A cysteine on a β-strand, lying between a helical face and a cluster of acidic side chains, marked the middle of the site on this target, an SseB family protein from Methanobrevibacter. All structures and binding outcomes described here were computed, and none was measured.

The target sequence was: MICPRCDGNFRNNKPCDTCGITYEELIKSIRHDEMKKLFVKIGDMIEHHEDFTVEESLLAVELKNSSLLIPAKIVDGALGAMTVEDEKNRRFITLYTDIEEYENAKTGIEPLTNPFSEMVHLLDDRLEGFVINKDSVACEIPKNFLKKYFADDLRT

The starting nanobody was: QVQLQESGGGLVQAGGSLRLSCAASGITFPNSVLAWYRQTPGKQRERIAIISIDGEISYVDSVKGRFTISRDDAKNTMYLQMNSLIPEDTAVYYCNLKVPASSLRIRFWGRGTQVTVSS

In silico complex, binder last:
Amino acid sequence: MICPRCDGNFRNNKPCDTCGITYEELIKSIRHDEMKKLFVKIGDMIEHHEDFTVEESLLAVELKNSSLLIPAKIVDGALGAMTVEDEKNRRFITLYTDIEEYENAKTGIEPLTNPFSEMVHLLDDRLEGFVINKDSVACEIPKNFLKKYFADDLRT
Amino acid sequence: QVQLQESGGGLVQAGGSLRLSCAASGITFPNSVLAWYRQTPGKQRERIAIISIDGEISYVDSVKGRFTISRDDAKNTMYLQMNSLIPEDTAVYYCNLKVPASSLRIRFWGRGTQVTVSS
């Protein structure tokens, strides 16, 4: 697995071979305060019927440069991600910006981390997208957002 | 900024009633999805009552006929009337508001209010 901090590798349950960070230390170090501020700002702008096009683009940039926390297990060699349903029974993979958000969710699963652009590959026809920080100021990222800003990642 | 504050929780005997309120600031309700959730220790939050954008109301089976969700748009306040309370209703109750747009959806939560139903 590629270390999102330094592009080194986590192999054989050892610390990153380049920067020496342990996986546990990496998980605890993940923070995305600017992304969380954007969730609040965009929500406020939607409610007041304001044009949030710039803020949406800034969020896409933050996501492209971010590794997020995911509650997932390896099952038969495939990654099984935790999902939730919205009020219209649409299913979303759950992600978290930091360990505080993750622990508050009480998933019962040890967190994994990956670049958001790599996690886009987890979506299939049965999934609507992602929800980030579902237990605080949450952002639902549907497929049409991804088609607009992450089209290259969807093709790869 | 959008802020949500629950009130009306407390200790009540089984068979009793409580009315929870959720006051919102920095937002107007008519364009939002409104819901009540509850959470017991060690479990994830459960949605128990919801008002959709189109005004449709639904409840989970465990609270149907006992709980009533409502809103007062003039006061920016949502309510949960809880009747015939049982010990299994003991939880932290959260109000939830979702502001939808076609490309993104943002949810806001209150801090929660404790409801304790003694047998």

Numbering runs sequentially along each chain rather than following an antibody scheme. In the starting model, the binder's CDR3 paired its backbone with target Ala138 and Glu140, on either side of that cysteine, Cys139. CDR1 reached target Glu47 on a helix, and framework Arg45 and Trp109 met the loop around target Asp135. Each step was compared with the parent sequence, meaning the best design up to that point.

The first step, S32K in CDR1, was predicted to be helpful. The serine had only grazed target Glu47, whereas the lysine formed a salt bridge with it, and binder Thr28 gained a backbone hydrogen bond to the same residue. A long, positive side chain probably suited this carboxylate, and Lys32 was kept.

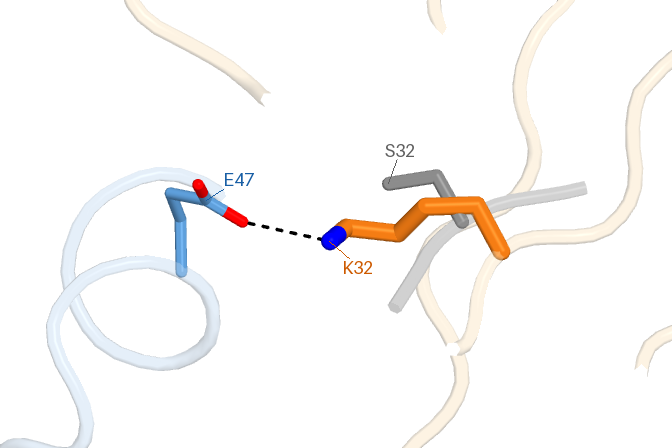
S32K beside target Glu47, with the old side chain in gray, the new one in orange and target residues in blue. Dashes in these pictures mark polar contacts in a single prediction; the description keeps to bonds found in a majority of the models.

S52R, in CDR2, underperformed badly in silico. The serine had made no stable contact, and the arginine hydrogen-bonded to the backbone of target Glu87. However, binder Arg47 and Gln44 lost hydrogen bonds to the target backbone, suggesting that the bulky newcomer disturbed how the framework sat.

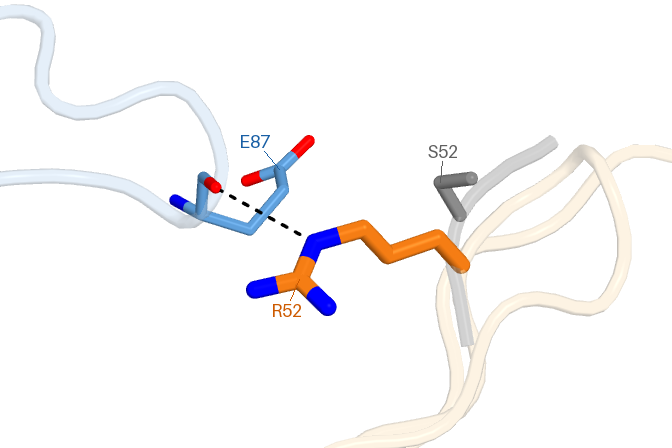
S52R with target Glu87.

I106V, in CDR3, was predicted to be very harmful. The isoleucine had nestled against target Phe39, Ile42, Gly43 and Cys139, and with valine no reliable pose emerged. Such sensitivity to losing one carbon suggested a closely fitted hydrophobic anchor.

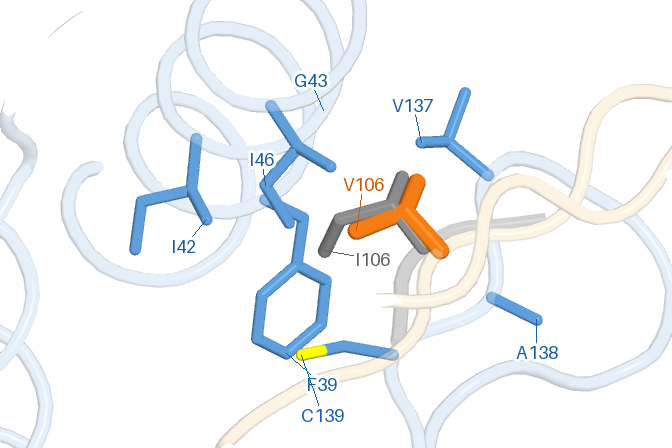
I106V among target Phe39, Ile42, Gly43, Ile46, Val137, Ala138 and Cys139.

The CDR1 pair G26D+I27L outperformed the parent sequence in silico. Gly26 had scarcely reached target Glu47, while the aspartate hydrogen-bonded to target His48, despite lying near the like charge of Asp44. Leu27 rested on Glu47 as the isoleucine had. The new bond may have helped, but this step could not apportion the credit, and both replacements were carried forward.

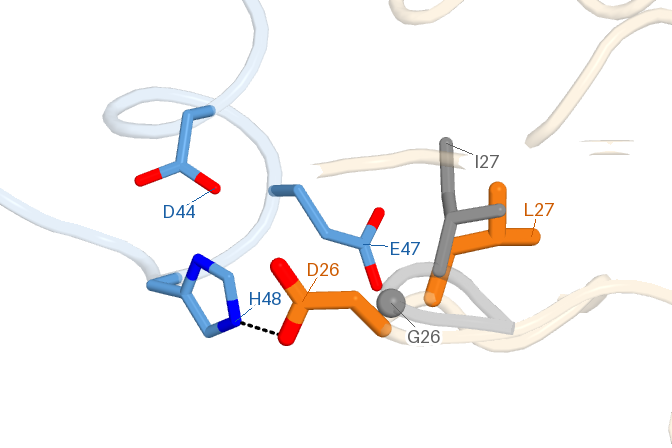
G26D+I27L with target Asp44, Glu47 and His48.

T28D+F108Y, spanning CDR1 and CDR3, was predicted to be harmful. Asp28 preserved the backbone hydrogen bond to target Glu47. Phe108 had covered target Gly43 and Val137, but the tyrosine held only Val137. Either added negative charge near an acidic helix or poorer packing could have been responsible, and new salt bridges from binder Arg105 to target Asp86 and Glu87 did not rescue the pair.

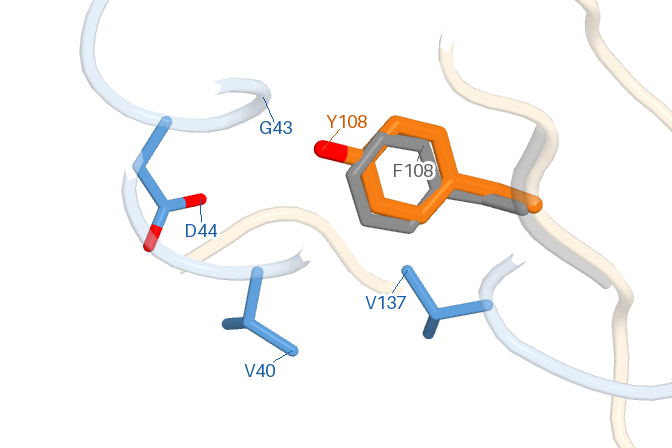
F108Y with target Val40, Gly43, Asp44 and Val137.

With V99K+S103V in CDR3, the design underperformed severely in silico. Val99 had lain against target Ile46 and Glu47, and Ser103 had hydrogen-bonded to Glu56, but the variant could not be placed with confidence. The pair put a charge on a largely nonpolar contact and removed a hydroxyl, and either might have done the damage.

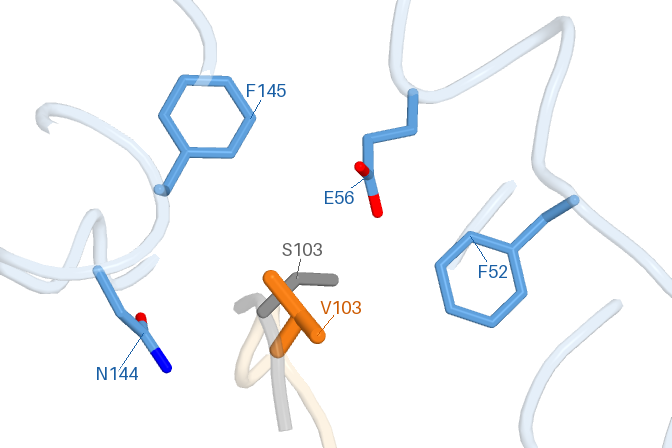
S103V with target Phe52, Glu56, Asn144 and Phe145.

S52R, tried on the parent sequence that now carried Asp26 and Leu27, was predicted to be strongly harmful. The serine here just brushed target Glu87, and the arginine left no dependable pose. A nearby acid was evidently not enough to make arginine suitable.

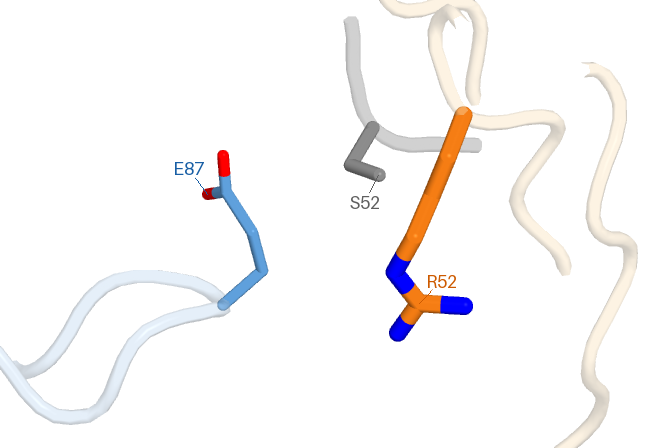
S52R near target Glu87.

F108M in CDR3 underperformed by a wide margin in silico. Methionine still touched target Gly43 but gave up Val137. Glycine leaves a flat patch on a helix, which a rigid ring may cover better than a flexible chain while also reaching the valine.

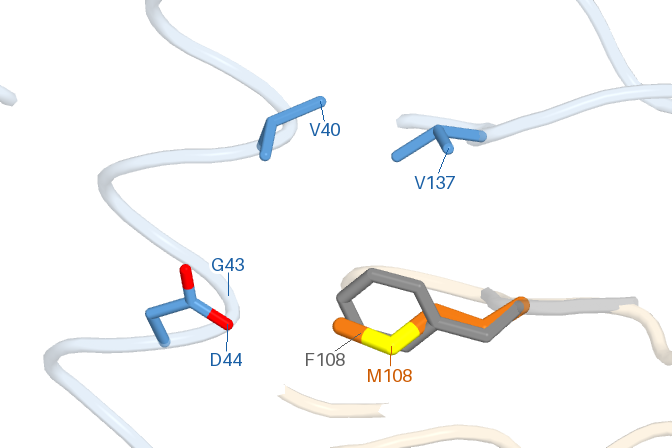
F108M with target Val40, Gly43, Asp44 and Val137.

R107A, also in CDR3, was predicted to be very helpful. The arginine's salt bridge to target Glu140 disappeared, but its backbone hydrogen bond to Ala138 survived with alanine. Binder Lys98 now packed on Glu140 and was no longer near the positive charge of target Arg90, while binder Arg105 gained salt bridges to Asp86 and Glu87. Removing one of the crowded basic side chains plausibly let the others settle better. Ala107 joined the parent sequence.

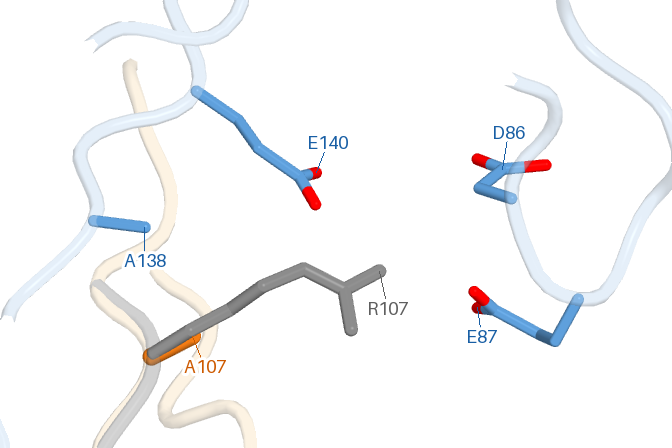
R107A with target Asp86, Glu87, Ala138 and Glu140.

For L104F in CDR3, the prediction was strongly harmful. Leucine had leaned on target Phe145, and phenylalanine additionally reached Ile42, Phe52, Glu56, Leu59 and Cys139. Yet binder Ala101 lost its packing on target Ile46, and binder Ser102 its backbone hydrogen bond to Asn144. The larger ring seemed to win its contacts by displacing the rest of the loop.

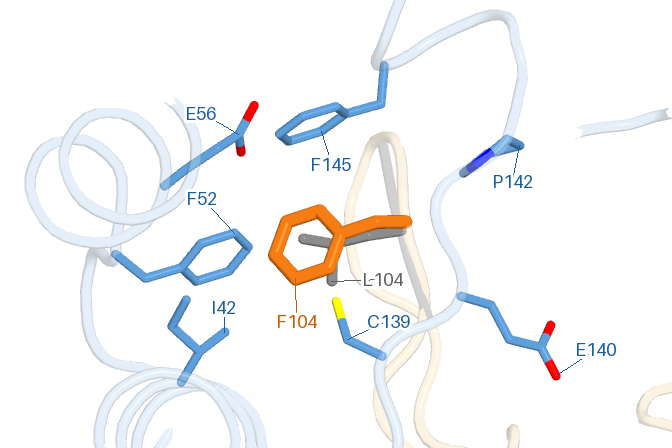
L104F among target Ile42, Phe52, Glu56, Cys139, Glu140, Pro142 and Phe145.

L27I+S52R, in CDR1 and CDR2, underperformed in silico. The restored isoleucine lay on target Glu47 as leucine had, and Arg52 bonded to the backbone of Glu87, where serine had no lasting contact. Binder Asp26 lost its bond to target His48, and binder Gln1 left Val40. The earlier steps made the arginine the likelier cause, though Ile27 could have contributed.

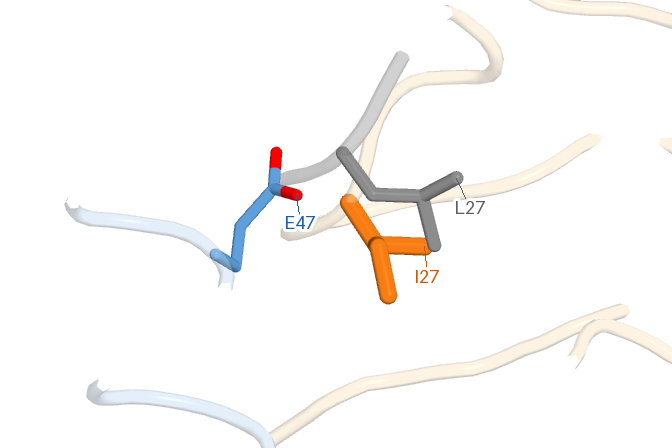
L27I with target Glu47.

The CDR1 replacement V33N was predicted to be harmful. Asparagine packed against target Glu87 as valine had, and farther away binder Gln44 lost its contact with target Lys106. These small differences did not clearly explain the result.

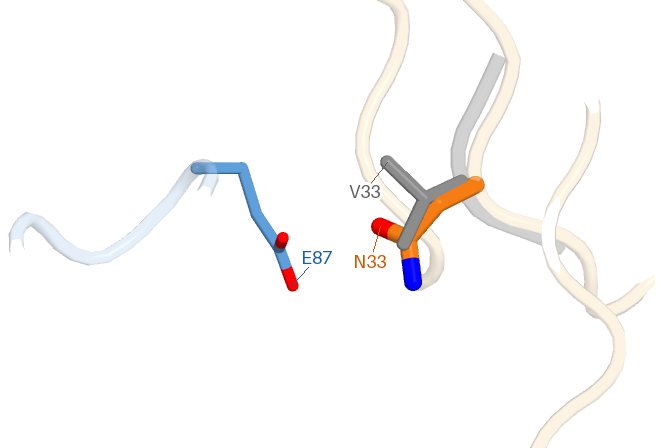
V33N with target Glu87.

In silico, K98R in CDR3 underperformed the parent sequence. Lysine had formed salt bridges with both target Glu87 and Glu140, also packing on the latter, whereas arginine retained only Glu87. The charge was unchanged, so the broader guanidinium group probably fitted less well between the acids.

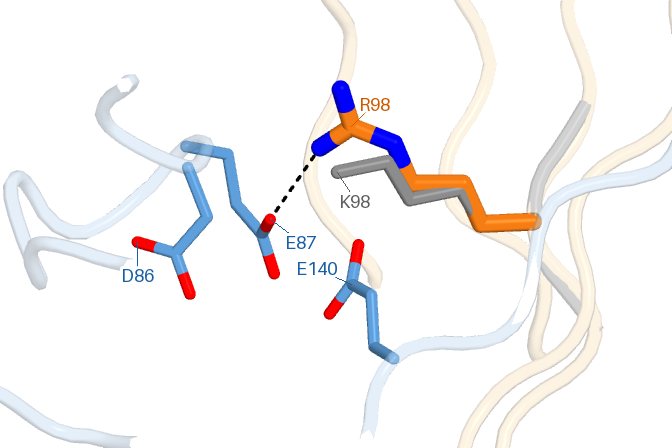
K98R with target Asp86, Glu87 and Glu140.

V33L in CDR1 was predicted to be harmful. Leucine maintained the packing on target Glu87, but binder Lys98 lost its salt bridge to that residue. Since asparagine had also fared worse, this position may prefer the compact, β-branched shape of valine.

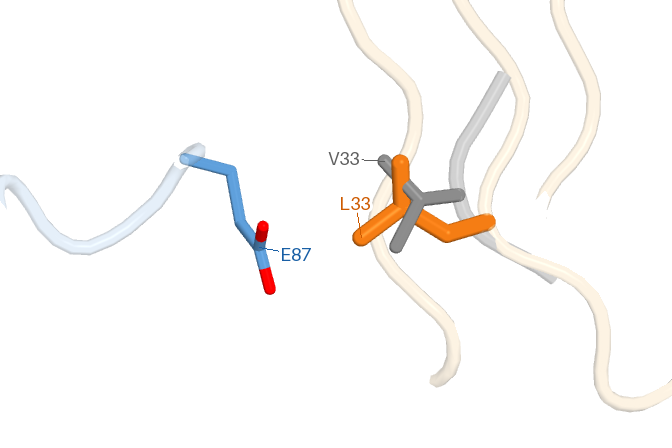
V33L with target Glu87.

L104A in CDR3 underperformed heavily in silico. Alanine lost the packing on target Phe145 and only skimmed Ile46, Glu56, Glu140 and Pro142. Taken with the phenylalanine result, this suggested a hydrophobic space that needed filling but had limited room.

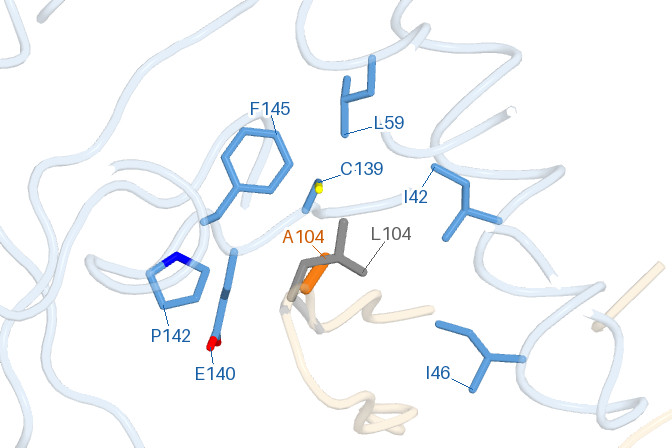
L104A among target Ile42, Ile46, Leu59, Cys139, Glu140, Pro142 and Phe145.

The CDR3 replacement F108Q was predicted to be highly harmful. Glutamine made no consistent contact, abandoning target Gly43 and Val137, and binder Gln1 and Asp26 lost their holds on Val40 and His48. Of the side chains tried here, only phenylalanine spanned both the glycine and the valine, which may explain the preference for it.

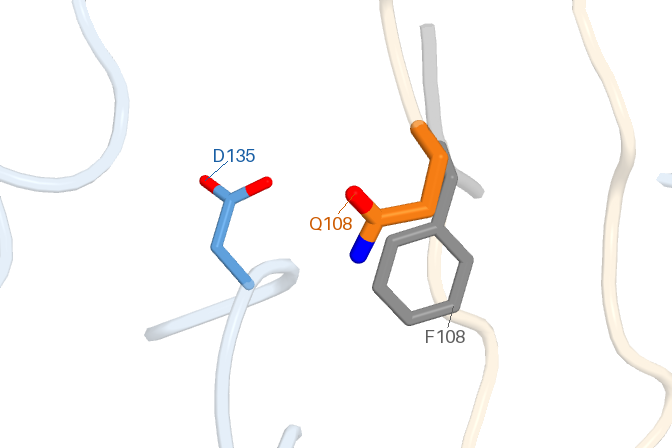
F108Q with target Asp135, with the old binder laid onto the new pose.

S103K in CDR3 was predicted to be harmless, performing about as well as the parent sequence. It traded a hydrogen bond to target Glu56 for packing against Asn144, Phe145 and Lys148. The exchange appeared roughly even, and the serine stayed.

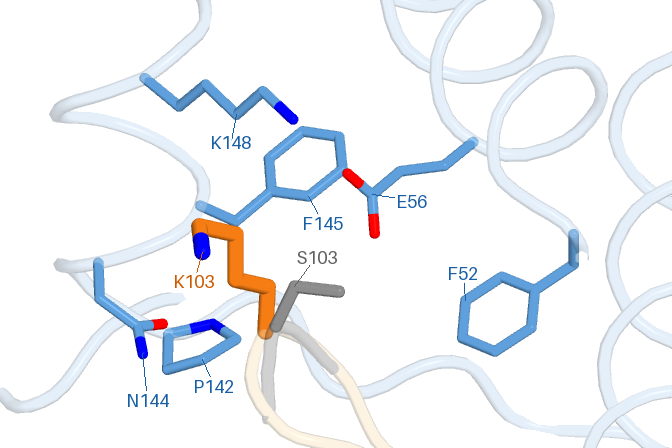
S103K with target Phe52, Glu56, Pro142, Asn144, Phe145 and Lys148.

The best design overall carried G26D+I27L+S32K+R107A. It far outperformed the starting nanobody in silico, and its interface was predicted with confidence.

Its sequence was: QVQLQESGGGLVQAGGSLRLSCAASDLTFPNKVLAWYRQTPGKQRERIAIISIDGEISYVDSVKGRFTISRDDAKNTMYLQMNSLIPEDTAVYYCNLKVPASSLRIAFWGRGTQVTVSS

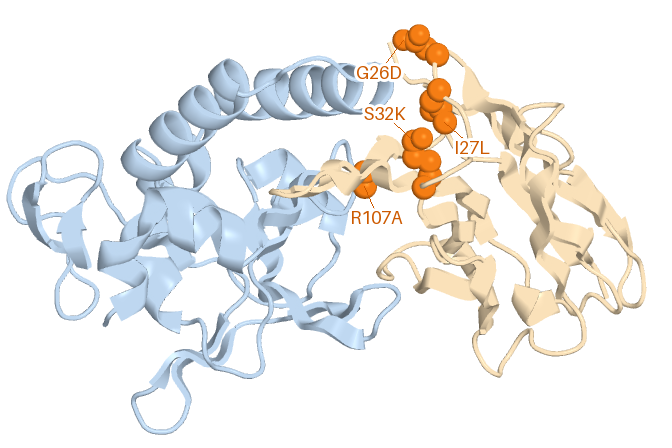
The final complex, with the target in pale blue, the binder in pale orange and side chains that differ from the start as orange spheres.

The predictions favored a binder whose CDR3 fitted the target's hydrophobic surface closely: isoleucine at 106 against Phe39, Ile42, Gly43 and Cys139, leucine at 104 against Phe145, and phenylalanine at 108 across Gly43 and Val137. Backbone pairing from binder positions 105 and 107 ran alongside these anchors, with alanine preferred to arginine at 107.

Around that core, the predictions favored well-placed positive charges, with binder Lys32 at target Glu47, Lys98 between Glu87 and Glu140, and Arg105 among Asp86, Glu87 and Glu140. Binder Asp26 and Leu27 were favored as a pair, valine was preferred at 33, and position 103 accepted serine or lysine. The changes to avoid, by these predictions, were arginine at 52 or 98, crowding basic residues around target Glu140, and resizing the hydrophobic anchors, even when a larger side chain touched more of the target.